Side-chain replacements in an antibody Fv against a HicB family antitoxin

The starting design was an antibody Fv, with heavy (HC) and light (LC) variable domains, set against a bacterial HicB family antitoxin from a type II toxin-antitoxin system.

Target sequence: MSMSLKENIQAIIHRGEQQGYVAECLDINVVTQGETLDDVVYNLQEAVALHLEDENLTEFGLIDHPSILIKFELKFDSVPFLK

Starting design: VH: QVQLQQSDAELVKPGASVKISCKASGYTSTFLQIHWVKQKPEQGLEWIGYIRVHEGITKYNEKFKGKATLTADKSSSTAYMQLNSLTSEDSAVYFCKMQYKNYWGQGTTLTVSS VL: DIVMTQSQKFMSTSLGNRVSVTCKASQNVYKFLAWFQQKPGQSPKTLIYSASARASGVPDRFTGSGSGTDFTLTINNVQSEDLAEYFCQQDNSYPFTFGGGTKLEIK

Predicted starting complex, target first:
């Protein structure tokens, strides 16, 4: 039985406690912040590129040129489904 | 391997300007954000700002607005920092770096003397 | 601006000992705290990012701990090559700011 290589690196972006955003990778040890969504996504992409530079991606269980799959967590006020 | 190579030391007179370079090599991504840091022996380290080399987008520490101007040449993956109206307070070692891994330039010593 | 304070300017120790370098932030920086090592005449080198994550190639005798405002870099089994100055930096908020540094002497 062979293990298939992953096609993406997963990350979660959520709001920072005060302002801005935090991005956390699930597959590699990367955490970044940004004042805006564009900033945190930029910083995430840079940090991932730097952490994988000169790495053998197969040993990380990744295909060549993996994508970054980003889940964005937002908090919403209650949704009035009843009343 | 990623490497940041800075330009040579500078000896300049007060009131002049200087332009320090930082060339990134061994890095193929267009997500290249170069940060600049000032180090004085007695006063420690100060963050000056960054430039996104391929976009030209900059961010400055307010303390250095008007003093430092960050530019880049994306075709050569080179960031530049120009320092204007030099005084003895600008004498320091200046480093470029990337924030999210251990890539620092070797430093550029600037000496401002009358 | 967030002020980063390293109250110990100088520390001296012997080979094999454990030392702890402290860093305090004037405001909550969560886990956005890095530690750098700078040997005489050299550029700084990143040891720790995100408060506790070791940079690639850094020996596991270097550990970072803390969150919020109080952070510690612990060096176990101190080696002769650990003669350096150690700085913290917060990268939670612009402008990024550094601690004043702690010089470690080995004897």
């Amino acid at each position: 039985m062979s293990m298939s290589l992953k096609e993406n690196i997963q990350a979660i972006i959520h709001r920072g406690e005060q302002q801005g955003y935090v991005a956390e990778c699930l597959d590699i040890n990367v955490v970044t912040q940004g004042e805006t969504l564009d900033d945190v996504v930029y910083n995430l992409q840079e940090a991932v590129a730097l952490h994988l530079e000169d790495e053998n991606l197969t040993e990380f269980g990744l295909i060549d040129h993996p994508s970054i799959l980003i889940k964005f967590e937002l908090k919403f006020d209650s949704v009035p489904f009843l009343k | 391997q990623v490497q940041l190579q800075q330009s040579d030391a500078e000896l300049v007179k007060p009131g002049a300007s200087v332009k320090i370079s930082c060339k990134a090599s061994g890095y193929t991504s267009t997500f290249l954000q170069i940060h600049w840091v000032k180090q004085k022996p007695e006063q420690g380290l100060e963050w000056i700002g960054y430039i996104r080399v391929h976009e030209g987008i900059t961010k400055y520490n307010e303390k250095f607005k008007g003093k430092a101007t960050l530019t880049a040449d994306k075709s050569s993956s080179t960031a530049y920092m120009q320092l204007n109206s030099l005084t003895s307070e600008d004498s320091a070692v200046y480093f470029c770096k990337m924030q999210y891994k251990n890539y620092w330039g070797q430093g550029t010593t600037l000496t401002v003397s009358s | 601006d967030i002020v980063m304070t390293q109250s110990q300017k100088f520390m001296s120790t012997s080979l094999g000992n454990r030392v702890s370098v402290t860093c305090k932030a004037s405001q909550n920086v969560y886990k956005f705290l890095a530690w750098f090592q700078q040997k005489p005449g050299q550029s700084p080198k990143t040891l720790i990012y995100s408060a506790s994550a070791r940079a690639s190639g850094v020996p596991d005798r270097f550990t970072g701990s803390g969150s919020g405002t109080d952070f510690t870099l612990t060096i176990n089994n101190v080696q002769s090559e650990d003669l350096a100055e150690y700085f913290c930096q917060q990268d939670n908020s612009y402008p990024f700011t550094f601690g004043g540094g702690t010089k470690l002497e080995i004897k």

All structures and binding changes described here came from a prediction model, not from laboratory measurement. Numbering is sequential along each chain, and residues without an HC or LC label belong to the target.

The HC lay mainly along the target's helical stretch. HC F31 rested against Y42, Q45 and E46, while HC Y27, M98, K101 and Y103 gathered around L50, and HC Y100 reached from the helix to strand residue T32. Salt bridges joined HC R52 to D39 and HC K59 to E35. The LC covered the strands and nearby loops, with LC F32 against V22, V31, T32 and Q33. Each trial was compared with the parent sequence, meaning the best design up to that point.

1. HC Q33→E, in CDR-H1, was predicted to weaken binding. The glutamate kept the contact with Y42 and the backbone hydrogen bond to E46, but placed a negative charge beside that acidic residue. Repulsion was the likely cost, although LC Y49 also lost its hydrogen bond to H51.

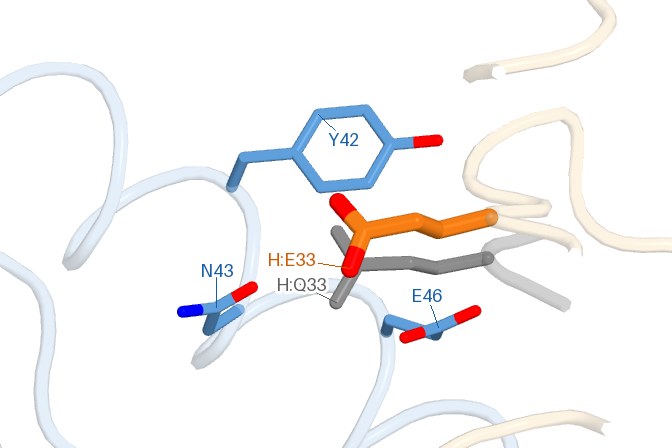
HC Q33→E, with the old side chain in gray, the new one in orange, and target residues Y42, N43 and E46 in blue. Dashes in these pictures mark polar contacts in a single prediction; the discussion ignores those that don't recur across predictions.

2. The paired CDR-H1 replacements HC L32→M and HC Q33→L were computed to be strongly unfavorable. The original residues made backbone hydrogen bonds to Y42 and E46, whereas the variant could not be placed reliably on the target. Leucine may have suited this polar site poorly, but neither replacement was tested alone.

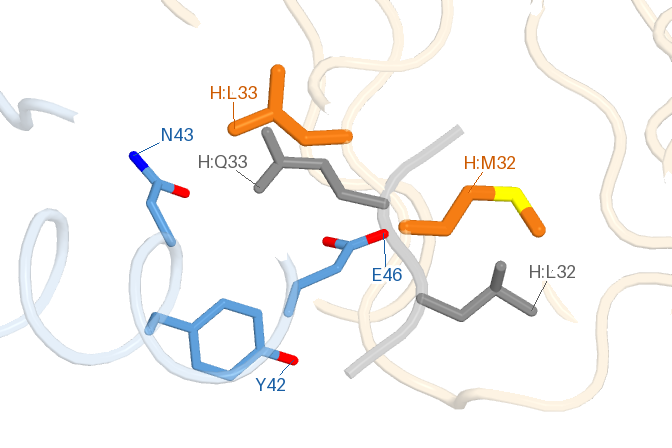
HC L32→M and HC Q33→L beside target Y42, N43 and E46.

3. With LC D91→G in CDR-L3, the modelled interface deteriorated. The backbone hydrogen bond to Q33 disappeared, LC F32 lost contact with V22 and V31, and HC K59 lost its salt bridge. New hydrogen bonds from HC Q99 to N43 and E46 did not compensate. Glycine's flexibility may have unsettled the loop.

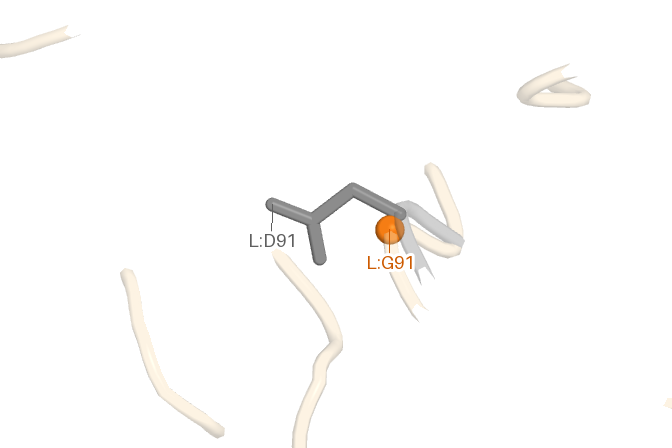
LC D91→G, with the old binder laid onto the new pose and no target residue near enough to draw.

4. HC R52→F, in CDR-H2, was far inferior by the score. Arginine had paired with D39 while lying against Y42, and the variant had no dependable pose. A phenyl ring can pack but cannot complement a carboxylate, so the missing charge was a plausible cause.

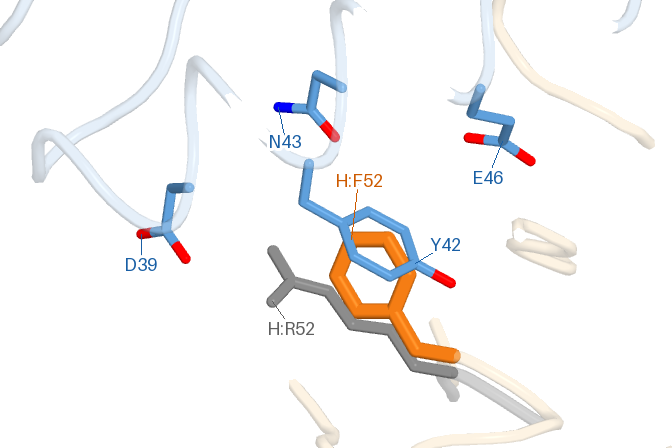
HC R52→F, with the variant laid onto the earlier design's pose, near target D39, Y42, N43 and E46.

5. LC F32→I, in CDR-L1, was predicted to strengthen binding greatly. Isoleucine kept the contacts with V31, T32 and Q33 while giving up V22. Elsewhere, HC Y100 traded packing against N43 for a hydrogen bond to T32, LC N28 bonded to E17, and HC K101 reached D54. The smaller, branched side chain probably let the Fv settle better against the strands. This variant became the parent sequence.

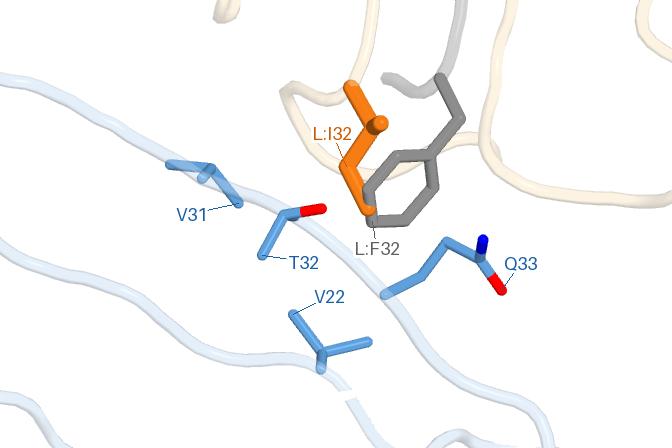
LC F32→I with target V22, V31, T32 and Q33.

6. LC D91→Y and LC N92→Y, together in CDR-L3, were computed to be favorable. In the parent sequence, both positions only grazed Q33. LC Y91 remained marginal, but LC Y92 lay against V22, and new hydrogen bonds linked HC Q33 to N43 and HC K101 to the L50 backbone. HC Y27 meanwhile lost contact with A49 and E53. Covering the nonpolar valine may have helped, though the credit could not be divided. Both replacements were carried forward.

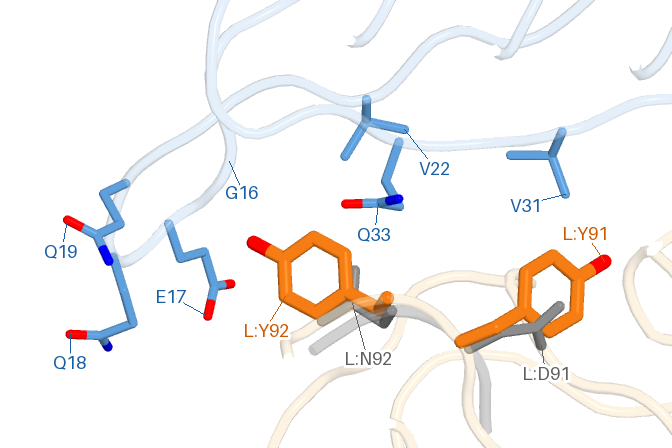
LC D91→Y and LC N92→Y near target G16 to Q19, V22, V31 and Q33.

7. HC F31→Y, in CDR-H1, left predicted binding about the same. The ring still lay across Y42, Q45 and E46, and its new hydroxyl bonded to Q45. Such a bond may gain little when it merely replaces bonds to water. The parent sequence was retained.

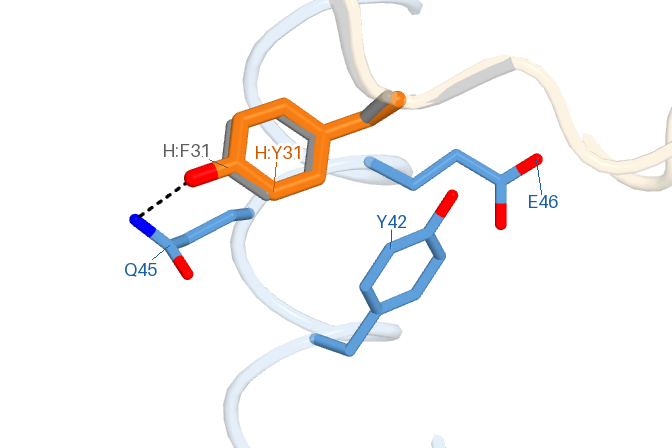
HC F31→Y with target Y42, Q45 and E46.

8. HC Y100→M in CDR-H3, combined with LC Y30→H in CDR-L1, was computed to be neutral and was not kept. Methionine preserved the contacts with A47 and L50 but lost E46 and the hydrogen bond to T32. Histidine still touched G16 and V22 and bonded to the E17 backbone. New hydrogen bonds, from HC R52 to N43 and HC E55 to Y42, may have offset the losses.

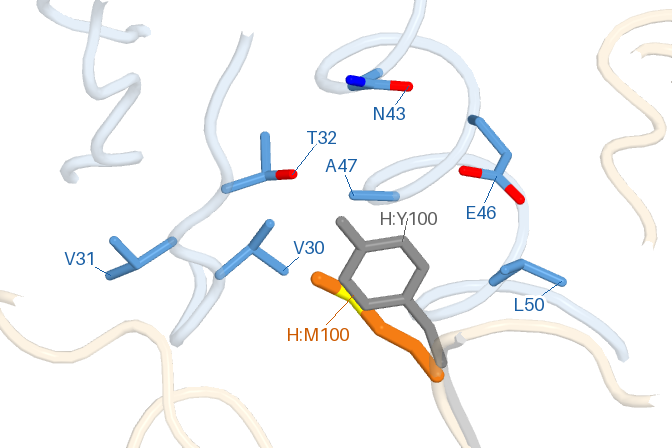
HC Y100→M among target residues including T32, E46, A47 and L50.

9. After LC I32→Y and LC Y92→L, the modelled interface deteriorated sharply. Both original residues had touched V22, with isoleucine also covering V31 to Q33, but no trustworthy arrangement emerged for the variant. In light of trial 5, the return of a large ring at LC position 32 was the likelier cause.

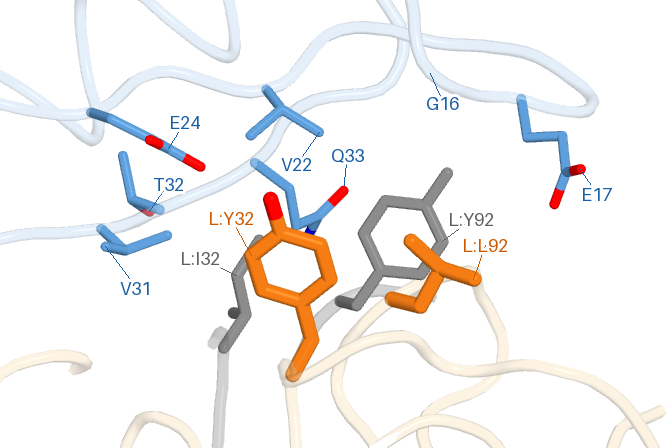
LC I32→Y and LC Y92→L near target residues including V22, V31, T32 and Q33.

10. LC Y92→D was level with the parent sequence by the score and was not adopted. Aspartate only brushed V22 and Q33, and LC Y30 lost contact with H14. The tyrosine's packing against V22 therefore seemed dispensable, which cautioned against crediting that contact for trial 6.

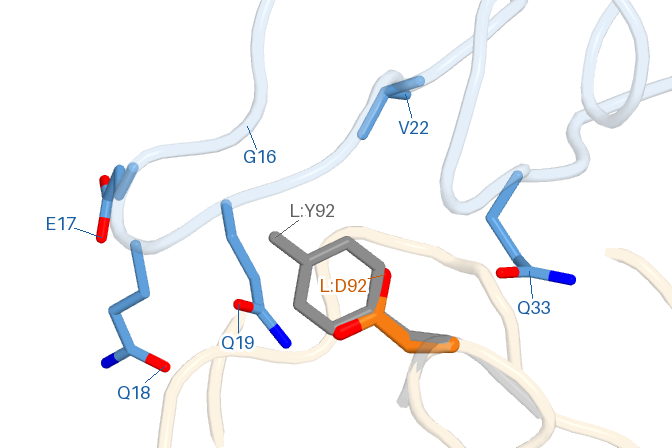
LC Y92→D with target G16 to Q19, V22 and Q33.

11. LC S52→H in CDR-L2, together with LC Y92→R, made no appreciable difference to predicted binding. Histidine gave up serine's hydrogen bond to N29. Arginine stayed against V22 and bonded to the Q19 backbone, while LC K31 gained a salt bridge to E24. Gains and losses may have balanced, and the parent sequence stood.

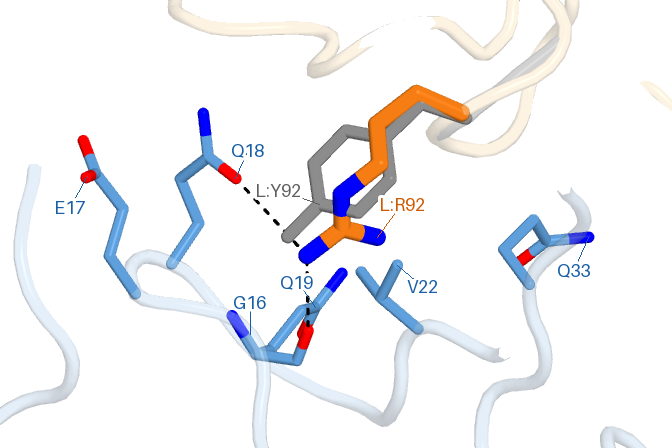
LC Y92→R with target G16 to Q19, V22 and Q33.

12. The reversion LC I32→F was predicted to weaken binding severely. Isoleucine had fitted against V22, V31, T32 and Q33, whereas phenylalanine left the pose uncertain, even though the starting design had accommodated it. This single replacement supported trial 5: both residues are hydrophobic, so size and shape probably made the difference.

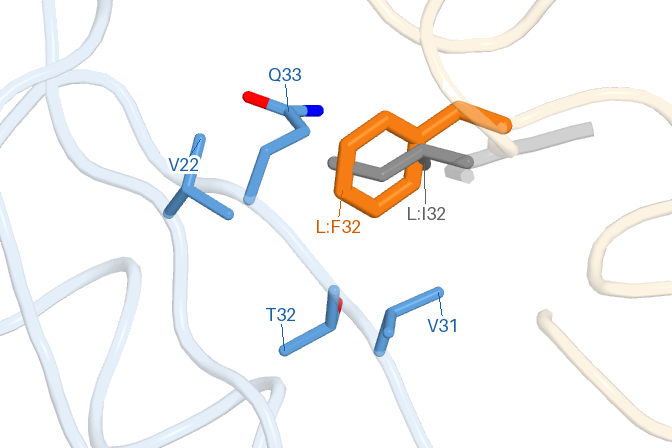
LC I32→F beside target V22, V31, T32 and Q33.

13. LC I32→Q with LC Y92→T was computed to be highly unfavorable. Glutamine kept only the contact with Q33, and threonine no longer covered V22. The salt bridge from HC K59 to E35 and the hydrogen bond from HC Y100 to T32 also vanished. Since LC position 92 had tolerated quite different residues, a polar amide facing the valines was the more probable problem.

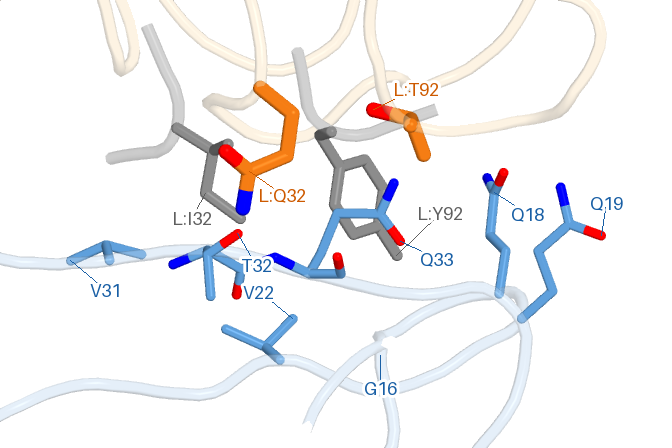
LC I32→Q and LC Y92→T near target residues including V22, V31, T32 and Q33.

14. The framework replacement LC Y49→L, paired with LC Y92→F, was about equal by the score and was not carried forward. Leucine lost the hydrogen bond to H51 and made no consistent contact, while phenylalanine remained against V22. HC K101 shifted from H51 and E55 to a salt bridge with E53, suggesting that this region could rearrange at little cost.

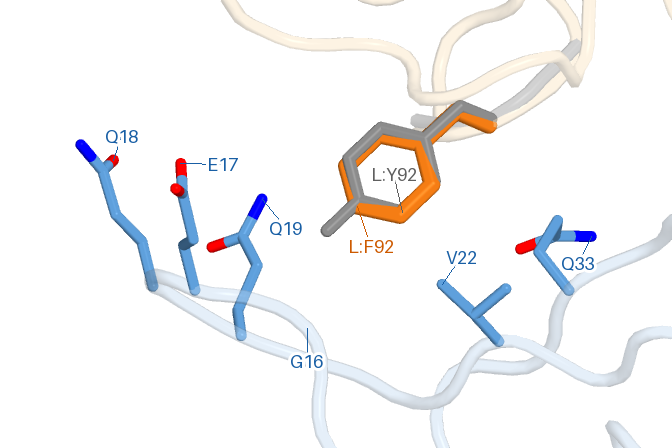
LC Y92→F with target G16 to Q19, V22 and Q33.

15. With HC F31→L and HC L32→F, the modelled interface held steady, and the parent sequence stayed in place. HC L31 touched Y42 and Q45 but no longer E46. HC F32 kept the backbone hydrogen bond to Y42, a kind of contact that need not depend on the side chain.

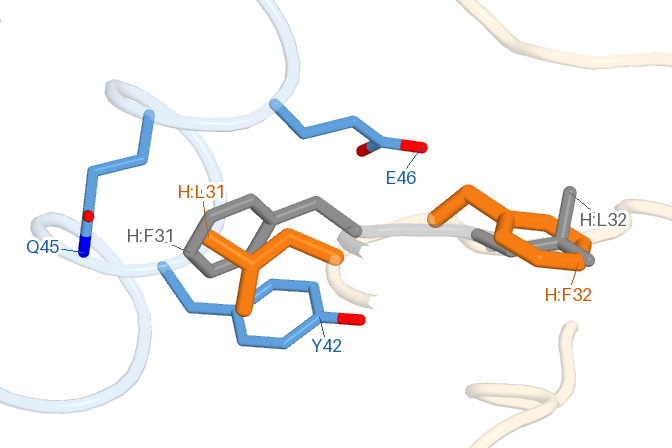
HC F31→L and HC L32→F beside target Y42, Q45 and E46.

16. HC K59→L in CDR-H2, with LC K31→I in CDR-L1, was predicted to weaken binding greatly. Leucine lost the salt bridge to E35 and found no lasting partner. Isoleucine packed against V31, which the lysine had only skimmed, but LC I32 lost T32 and LC S50 lost V30. Removing two positive charges near an acidic target may have been costly, though their separate effects were unknown.

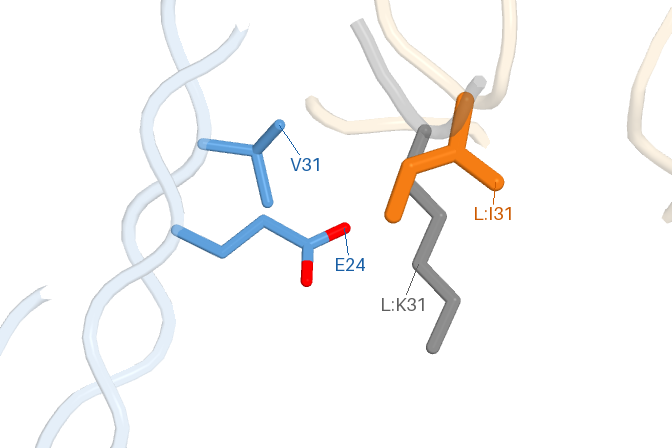
LC K31→I with target E24 and V31.

17. With HC Y27→R and HC S29→Y in CDR-H1, the modelled interface improved. Arginine exchanged the old contact with L50 for salt bridges to loop residues E53 and D54. Where serine had scarcely reached A49, the new tyrosine lay against L50 and E53 and hydrogen-bonded to the latter, although HC Y103 lost its own contact with L50. The pair appeared to complement the acidic loop while keeping the leucine covered, and both entered the parent sequence.

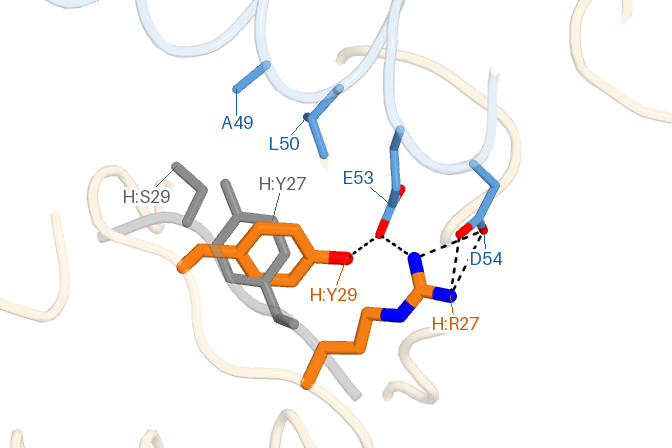
HC Y27→R and HC S29→Y with target A49, L50, E53 and D54.

18. HC R52→F and HC K59→H, both in CDR-H2, were far inferior by the score. Phenylalanine still lay against Y42, but the salt bridge to D39 was gone, and histidine made only glancing contact with E35 and D39. Together with trial 4, this suggested that packing could not substitute for charge pairing here.

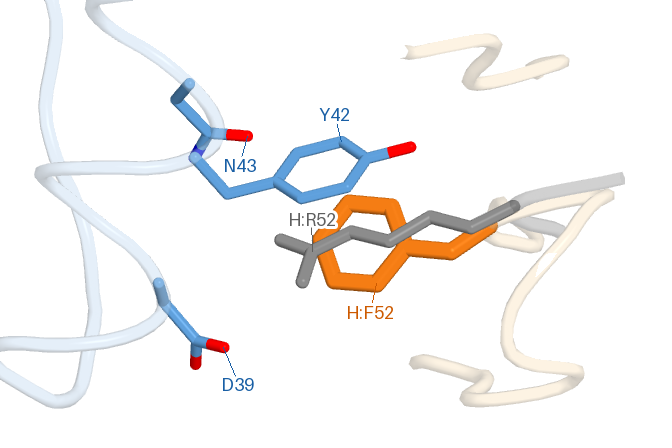
HC R52→F near target D39, Y42 and N43.

The best design overall came from trial 17 and was predicted to bind far more strongly than the start, with a confidently modelled interface. It carried HC Y27→R, HC S29→Y, LC F32→I, LC D91→Y and LC N92→Y.

Final design: VH: QVQLQQSDAELVKPGASVKISCKASGRTYTFLQIHWVKQKPEQGLEWIGYIRVHEGITKYNEKFKGKATLTADKSSSTAYMQLNSLTSEDSAVYFCKMQYKNYWGQGTTLTVSS VL: DIVMTQSQKFMSTSLGNRVSVTCKASQNVYKILAWFQQKPGQSPKTLIYSASARASGVPDRFTGSGSGTDFTLTINNVQSEDLAEYFCQQYYSYPFTFGGGTKLEIK

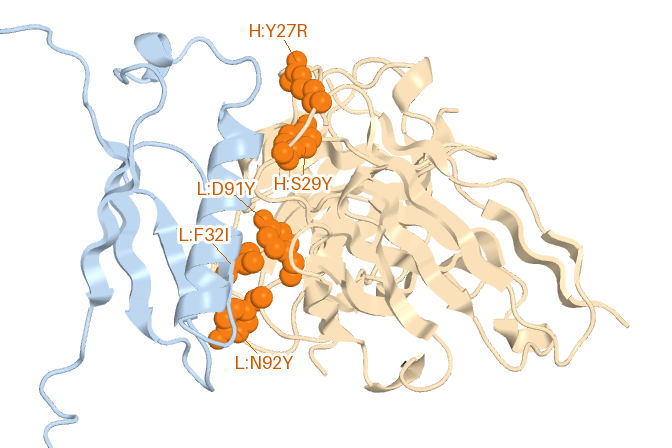
The whole final complex, with the target in pale blue, the binder in pale orange, and side chains that differ from the start as orange spheres.

Against this target, the predictions most clearly favored a compact, branched hydrophobic residue at LC position 32, where isoleucine met the strand surface around V22 and V31. They also favored long, positively charged side chains facing the acidic residues: HC R52 at D39, HC K59 at E35, and HC R27 at E53 and D54, accompanied by HC Y29 over L50. Among these HC positions, only 52 was tested alone. The tyrosines at LC positions 91 and 92 were favored as a pair, although position 92 accepted aromatic, acidic and basic residues. HC positions 31, 32 and 100 and LC positions 30, 49 and 52 tolerated the replacements tried, without gain. The predictions argued against an aromatic ring, and probably a polar residue, at LC position 32, glycine at LC position 91, an acid at HC position 33 beside E46, and loss of the CDR-H2 salt bridges.